# Substitutions in a nanobody directed at a viral Rep endonuclease domain

A tyrosine on a helix lay at the heart of the binding site on the target, the endonuclease domain of the replication-associated protein (Rep) of Bean golden yellow mosaic virus. The binder was a 115-residue nanobody.

Target sequence: RVQSKNYFLTYPRCTIPKEEALSQLQKIHTTTNKKFIKVCEERHDNGEPHLHALIQFEGKFICTNKRLFDLVSTTRSAHFHPNIQGAKSSSDVKEYIDKDGVTIEWGQF

Starting nanobody: QLQLVESGGGLVQAGGSMRLSCAASRNVVSFAMGWHRQAPGKQRELVAKIRPGSTYYADSVKGRFTISRDNTKNTVYLQMNSLKVEDTAVYYCAAFDFDEMSLYWGQGTQVTVSS

Here is the predicted structure of the unmutated complex.
């Protein structure tokens, strides 16, 4: 169980494009309002696609459902379950995942 | 909690080579290590990043720069070959700790490429 204002999500072997991932994350119903979302596409040395996401909430959010942030590909009928970590500094995470041309954002940081 | 100390910068002629080092004050095997640079009047930019299973190079340096690490010395390196005047910048070592979600920076080392 994680309780944080800021969440870092890692989706291994995830082929969902960053734009679609951002849209799905925005639509997730949460008891605390989302303030900012950033999604980064990454490809590992072995060619595998991964996604990272930073979600910042307006206040502390308790995540008890480990499937809450799953992404779904209707084209492939596949679910992508992330590793979920709380982050004390959203600015450090945001800077770490920031890459020209491979990120997309929503909201006000 | 983590200190990063860069070394190896200086003056080099265009076409030359230089190797930067960044020594970490403790074990960084599980960290993402990287090099950023900031040229005069420009924003700081990511140059190269290395973590287990993943390396990244900015397009402007791909094929010329190589990031590597020696885990026994807690040190990361940037080998810079075929240097160009536009590579002139202060180069910063960065470390990201996935357990604490924290980013650490060195003080920077000046690299100057003369024509």
């Amino acid at each position: 169980r994680v309780q944080s204002k800021n969440y870092f999500l890692t989706y291994p072997r995830c082929t969902i494009p960053k734009e679609e991932a951002l849209s799905q994350l925005q639509k997730i119903h949460t008891t605390t309002n989302k303030k900012f979302i950033k999604v980064c596409e990454e490809r590992h040395d072995n060619g595998e696609p991964h996604l990272h996401a930073l979600i910042q909430f307006e206040g502390k959010f308790i995540c008890t459902n480990k499937r809450l942030f799953d992404l779904v590909s209707t084209t492939r009928s596949a679910h992508f379950h992330p590793n979920i970590q709380g982050a004390k500094s959203s600015s450090d995470v945001k800077e770490y995942i920031d890459k020209d041309g491979v990120t997309i954002e929503w909201g006000q940081f | 909690q983590l200190q990063l100390v860069e070394s190896g910068g200086g003056l080099v002629q265009a076409g030359g080579s230089m190797r930067l080092s960044c020594a970490a004050s403790r074990n960084v095997v599980s960290f993402a290590m990287g090099w950023h640079r900031q040229a005069p009047g420009k924003q700081r930019e990511l140059v190269a990043k290395i973590r287990p299973g993943s390396t990244y190079y900015a397009d402007s340096v791909k094929g010329r720069f190589t990031i590597s690490r020696d885990n026994t010395k807690n040190t990361v390196y940037l080998q810079m070959n075929s240097l160009k005047v536009e590579d002139t910048a202060v180069y910063y070592c960065a470390a990201f700790d996935f357990d604490e979600m924290s980013l650490y920076w060195g003080q920077g080392t000046q690299v100057t490429v003369s024509s």

That tyrosine, target Tyr96, was contacted by all three of the nanobody's binding loops, CDR1, CDR2 and CDR3. Numbering ran sequentially along each chain and followed no antibody scheme. Nothing was assayed, and all structures and effects on binding were computed predictions. Each step made one substitution in the reference, meaning the best design up to that point.

## Step 1: Ser54Lys

Binder Ser54 in CDR2, which hydrogen-bonded to target Glu42 and rested against His44, was changed to lysine. With Ser54Lys, predicted binding came out far weaker than for the reference. The variant could not be placed reliably on the target. Although acidic residues lay nearby, lysine may have been too long to replace serine's close polar contact.

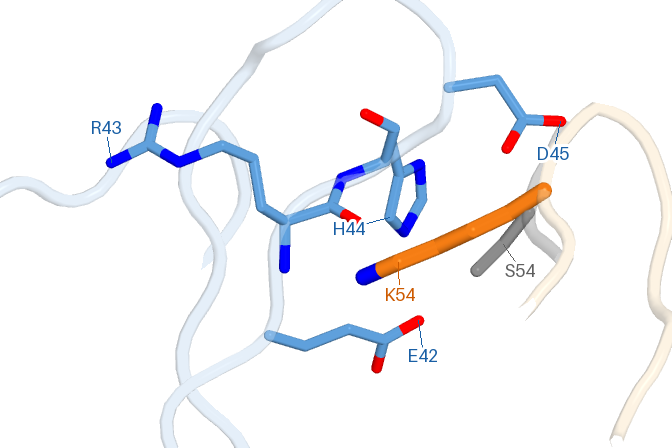
Ser54Lys overlaid on the reference pose, with the old side chain in gray, the new one in orange and target Glu42, Arg43, His44 and Asp45 in blue. Dashes in these pictures mark polar contacts in a single prediction; some don't hold up in repeat predictions, and the text doesn't count them.

## Step 2: Gly53Tyr

Tyrosine replaced binder Gly53, a CDR2 residue whose backbone hydrogen-bonded to that of target Asp45. Introducing Gly53Tyr gave a decline in predicted binding. The backbone bond survived and the ring added packing against target His44, so the contacts did not explain the result. The loop may have depended on glycine's conformational freedom.

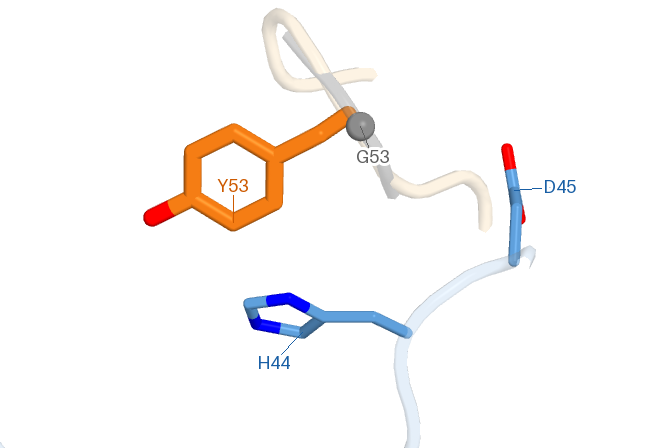
Gly53Tyr beside target His44 and Asp45.

## Step 3: Glu100Trp

In CDR3, binder Glu100 formed a salt bridge with target Lys88 and was exchanged for tryptophan. Glu100Trp, when placed in the reference, shifted computed binding unfavorably. No dependable bound structure emerged. Trading a complementary charge for a large neutral ring plausibly suited the neighboring lysine poorly.

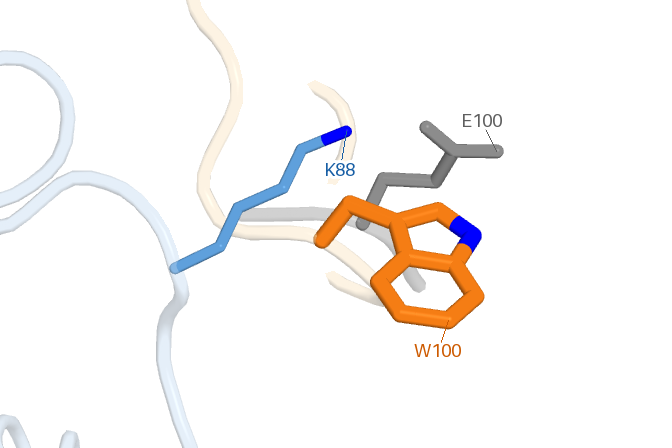
Glu100Trp overlaid on the reference pose, with target Lys88.

## Step 4: Ser102Trp

Binder Ser102 in CDR3, which only grazed target Asp92, became tryptophan. Bearing Ser102Trp, the nanobody was predicted to bind much less strongly than the reference. Its position on the target was uncertain. The bulky indole may have crowded the interface or distorted the loop between the binder's contacting residues Met101 and Leu103.

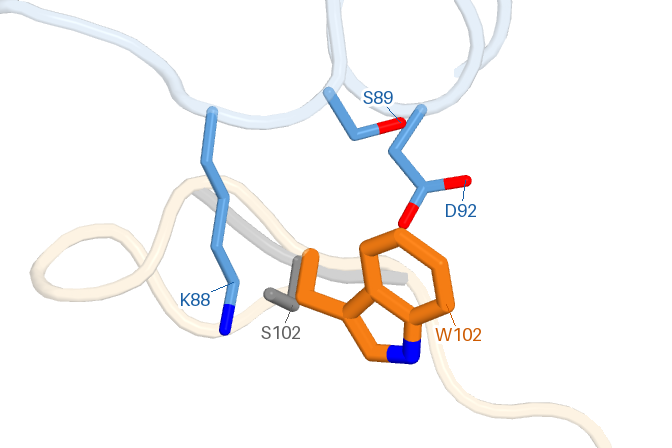
Ser102Trp overlaid on the reference pose, with target Lys88, Ser89 and Asp92.

## Step 5: Phe98Tyr

Phe98Tyr added a hydroxyl to a binder CDR3 residue whose ring lay against target Phe8 and Tyr96 and whose backbone hydrogen-bonded to Gln85. The variant's modelled engagement with the target faded sharply, and no reliable complex was obtained. The likely cause was a polar group forced into a snug aromatic site without room or a bonding partner.

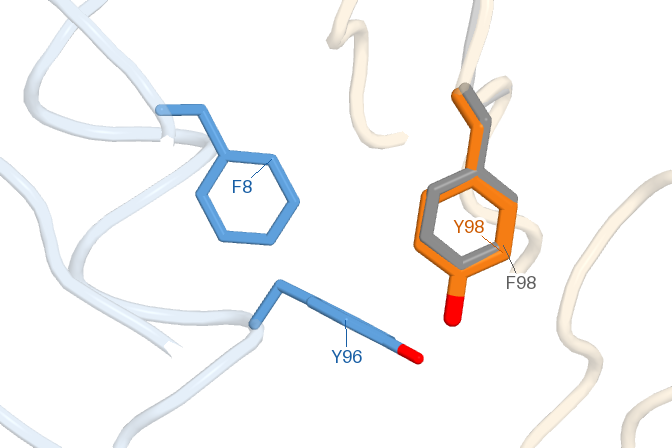
Phe98Tyr overlaid on the reference pose, with target Phe8 and Tyr96.

## Step 6: Ser102Tyr

Binder Ser102, in marginal contact with target Asp92, was next changed to tyrosine. With Ser102Tyr, computed binding came out weaker than for the reference, still the starting design. The ring likewise only brushed Asp92. As with tryptophan, extra bulk seemed to burden the loop without supplying a useful contact.

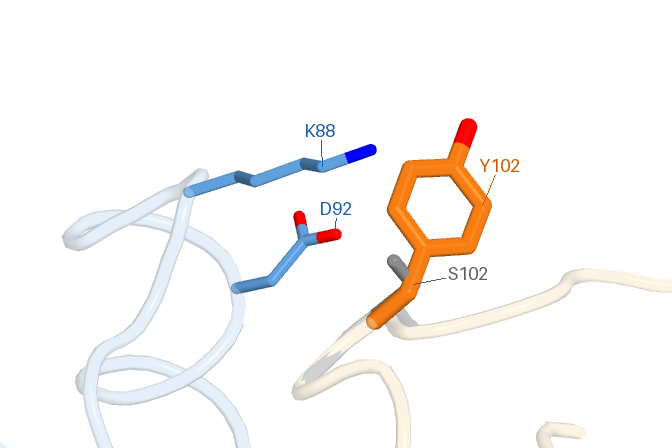
Ser102Tyr near target Lys88 and Asp92.

## Step 7: Arg51Tyr

Tyrosine replaced binder Arg51 in CDR2, which made a salt bridge with target Glu42 and a hydrogen bond to His44. Introducing Arg51Tyr brought an improvement in predicted binding, and the variant became the reference.

The ring packed against target Glu42 and His44 and hydrogen-bonded to Glu42 and Asp100. The nanobody also shifted on the target. Binder Lys49 gave up its contacts with target Tyr96 for packing and a salt bridge with Asp100, binder His36 met target Lys99, and binder Arg44 lost its salt bridge to target Glu95. The gain may have come from ring packing, from this resettling, or from both.

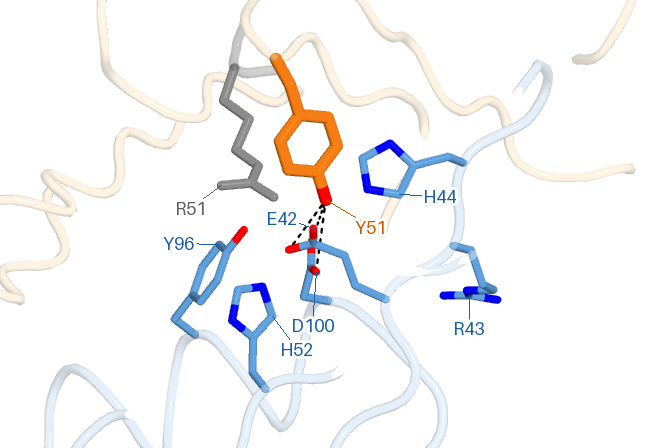
Arg51Tyr among target Glu42, Arg43, His44, His52, Tyr96 and Asp100.

## Step 8: Met101Tyr

Binder Met101 in CDR3, nestled among target Phe8, Gln85, Ala87 and Val93, was exchanged for tyrosine. Placed in the new reference, Met101Tyr shifted predicted binding very unfavorably. The bound arrangement could not be established. A rigid ring with a polar tip probably did not fit the largely nonpolar hollow that had accommodated methionine.

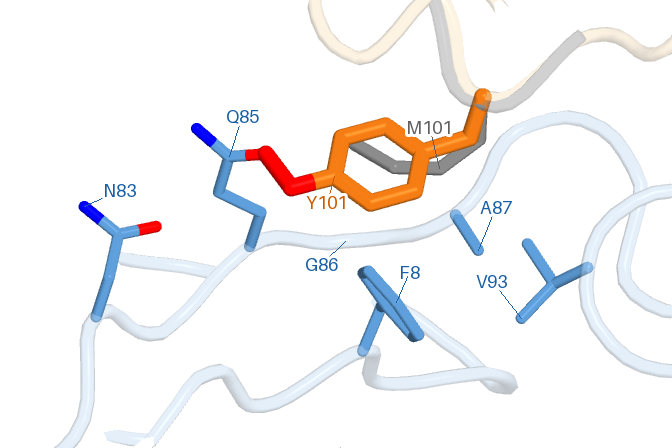
Met101Tyr with target Phe8, Asn83, Gln85, Gly86, Ala87 and Val93.

## Step 9: Leu103Tyr

Binder Leu103 in CDR3 lay along target Asp92, Glu95 and Tyr96, its backbone hydrogen-bonded to Asp92. Bearing the Leu103Tyr substitution, the nanobody was expected to bind less strongly than the reference.

Tyrosine kept those contacts, but others changed. Binder Tyr51 and Ser54 lost interactions with target His44, and binder Trp105 lost its hydrogen bond to target Glu95, while binder Thr55 and Tyr56 reached target Asn46 and His44, respectively. The larger ring may have nudged the nanobody into a poorer overall fit.

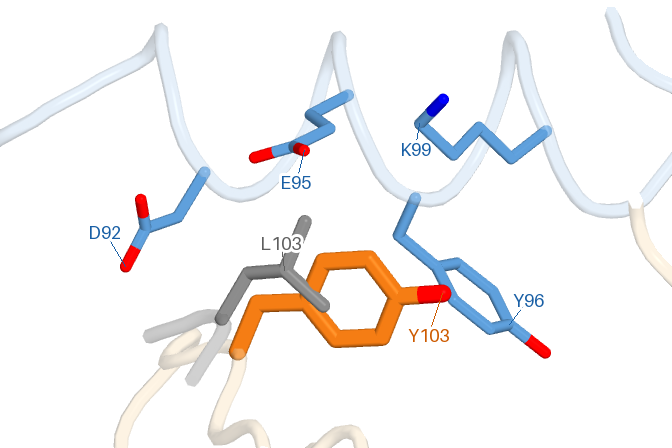
Leu103Tyr against target Asp92, Glu95, Tyr96 and Lys99.

## Step 10: Tyr51Phe

Tyr51Phe removed the hydroxyl from binder Tyr51, which hydrogen-bonded to target Glu42 and Asp100 and packed against Glu42 and His44. The variant's predicted engagement with the target intensified, and it was carried forward as the reference.

Phenylalanine retained the packing without the hydrogen bonds. Elsewhere, binder Glu100 gained a salt bridge with target Lys88, and binder His36 lost contact with target Lys99. Together with step 7, this suggested that the ring was the useful feature. The hydroxyl's bonds may not have repaid the cost of stripping water from it.

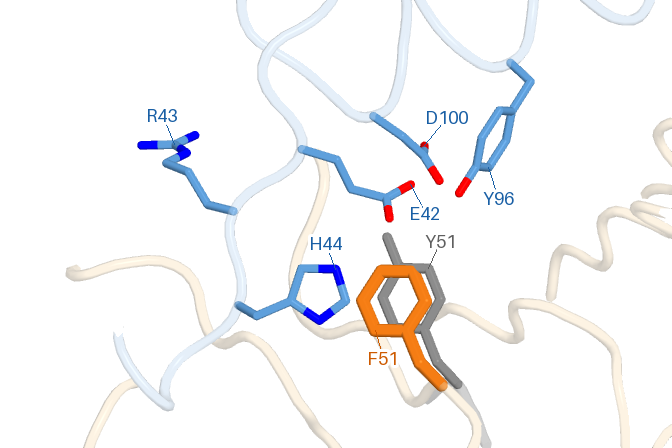
Tyr51Phe with target Glu42, Arg43, His44, Tyr96 and Asp100.

## Step 11: Ser102Tyr alongside Phe51

Tyrosine was tried again at binder Ser102, which still made only glancing contact with target Asp92. With Ser102Tyr, predicted binding came out far weaker than for the Phe51 reference, and this time no trustworthy placement was found. Large aromatics had now fared poorly here in both backgrounds, consistent with a loop position suited to a small residue.

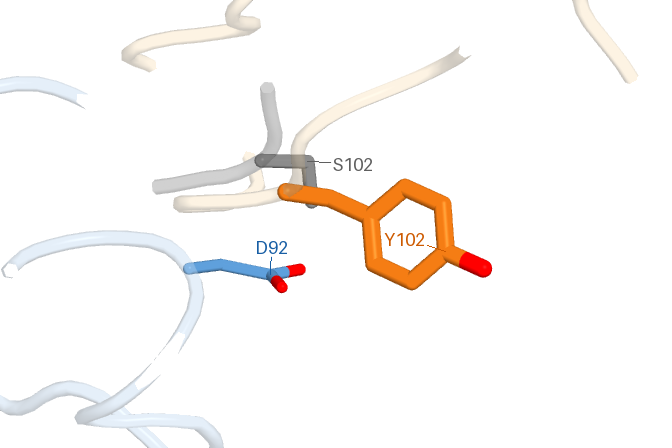
Ser102Tyr next to target Asp92.

## Step 12: Ala32Tyr

Binder Ala32 in CDR1, whose methyl group rested on target Tyr96, became tyrosine. Introducing Ala32Tyr produced a decline in modelled binding. The ring only skimmed target Glu42 and Tyr96. Binder Lys49 gained a hydrogen bond to target Tyr96, but binder Phe96 parted from target Phe8. Alanine's small size probably allowed closer packing around the central tyrosine.

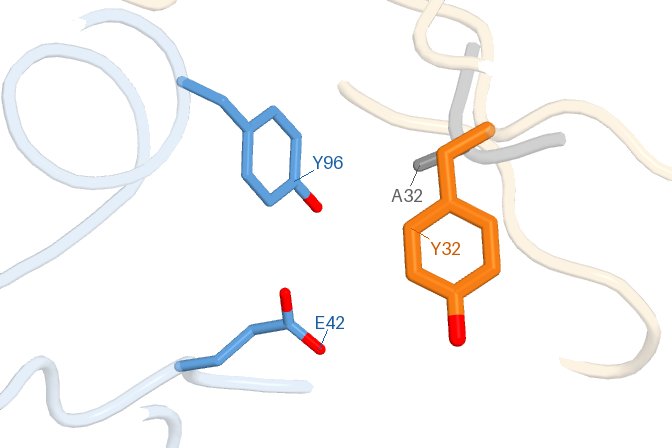
Ala32Tyr near target Glu42 and Tyr96.

## Step 13: Met101Leu

Leucine replaced binder Met101, which in this reference touched target Phe8, Gln85, Gly86, Ala87 and Val93. Met101Leu, when placed in the reference, shifted predicted binding favorably and was retained together with Phe51.

Leucine kept all of those partners except Gly86. Binder Lys49 gained packing and a hydrogen bond with target Tyr96, while the salt bridge from binder Glu100 to target Lys88 was lost. Being more compact than tyrosine and less flexible than methionine, leucine may have filled the hollow without crowding and at a lower cost in lost motion.

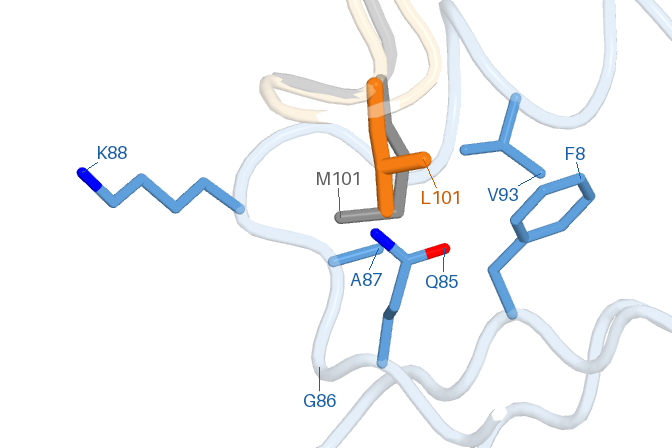
Met101Leu among target Phe8, Gln85, Gly86, Ala87, Lys88 and Val93.

## Step 14: Leu103Asp

Binder Leu103, still bonded through its backbone to target Asp92 and lying against Asp92, Glu95 and Tyr96, was changed to aspartate. Bearing Leu103Asp, the nanobody was computed to bind far less strongly than the reference. Its binding geometry was unresolved. Aspartate presumably gave up nonpolar packing while bringing a negative charge up to the acidic face of the helix.

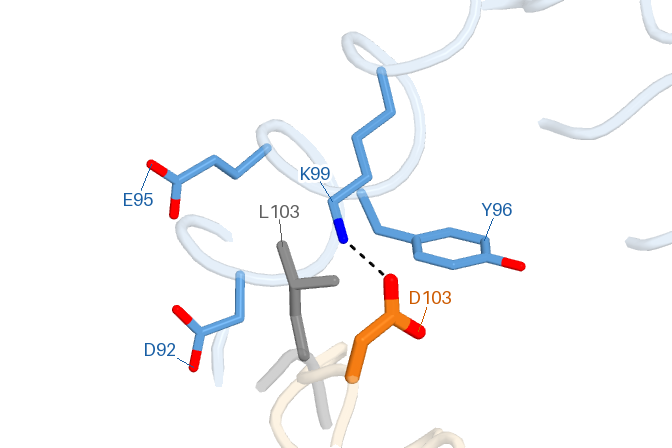
Leu103Asp with target Asp92, Glu95, Tyr96 and Lys99.

## Step 15: Tyr56Phe

Binder Tyr56 in CDR2, which leaned on target Arg43, became phenylalanine. The Tyr56Phe variant's predicted engagement with the target remained about steady, and the reference kept its tyrosine. The new ring met Arg43 as before, suggesting that the hydroxyl contributed little.

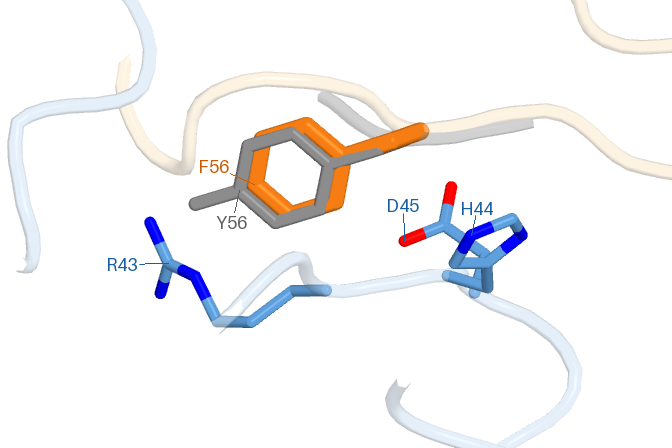
Tyr56Phe beside target Arg43, His44 and Asp45.

## Step 16: Phe96Met

Methionine replaced binder Phe96, a CDR3 residue seated against target Phe8, Val93 and Tyr96. With Phe96Met, predicted binding came out much weaker than for the reference. The complex was too uncertain for contacts to be assigned. Although hydrophobic, a flexible chain probably could not reproduce the broad, flat surface that the ring offered the target's aromatics.

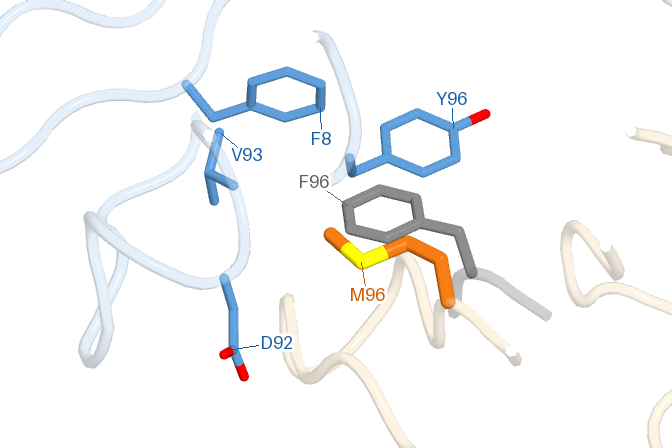
Phe96Met with target Phe8, Asp92, Val93 and Tyr96.

## The design carrying Arg51Phe and Met101Leu

The best design of the series was the reference from step 13, which differed from the start by Arg51Phe, reached by way of tyrosine, and Met101Leu. Its predicted binding was far better than that of the starting nanobody, and its interface was modelled with confidence.

Final nanobody: QLQLVESGGGLVQAGGSMRLSCAASRNVVSFAMGWHRQAPGKQRELVAKIFPGSTYYADSVKGRFTISRDNTKNTVYLQMNSLKVEDTAVYYCAAFDFDELSLYWGQGTQVTVSS

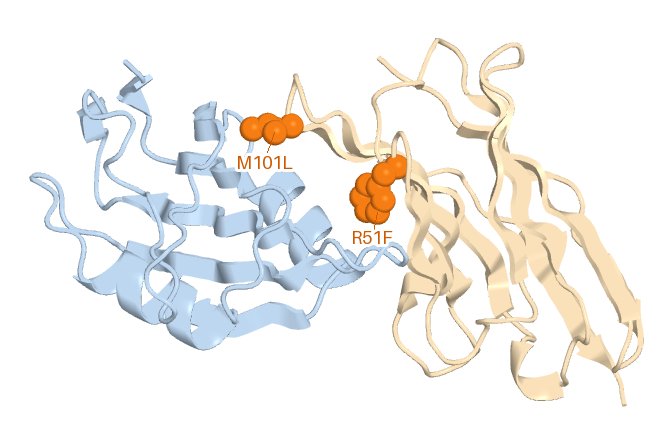
The whole final complex, with the target in pale blue, the nanobody in pale orange and the substituted side chains Phe51 and Leu101 as orange spheres.

## What the predictions favored

The predictions favored a closely fitted nonpolar core around target Phe8, Val93 and Tyr96. On the binder, this meant phenylalanine at positions 96 and 98, leucine at 101 and a small alanine at 32. Leucine also did best at 103, along the target helix. Backbone hydrogen bonds from binder Phe98 to target Gln85 and from binder Leu103 to target Asp92 bordered this core.

At the polar patch around target Glu42 and His44, a plain aromatic ring at binder position 51 was preferred to charged or hydrogen-bonding alternatives. In the final model, charge pairing came from binder Lys49 with target Glu42 and Asp100, and from binder Lys62 with target Asp45, though neither lysine was varied. Binder position 56 accepted either tyrosine or phenylalanine, and glutamate outperformed tryptophan at 100.

The changes to avoid in the binder, according to the predictions, were bulky replacements for Ala32, Gly53, Ser54 or Ser102, tyrosine at 98, 101 or 103, loss of the ring at 96, and a negative charge at 103 facing target Asp92 and Glu95.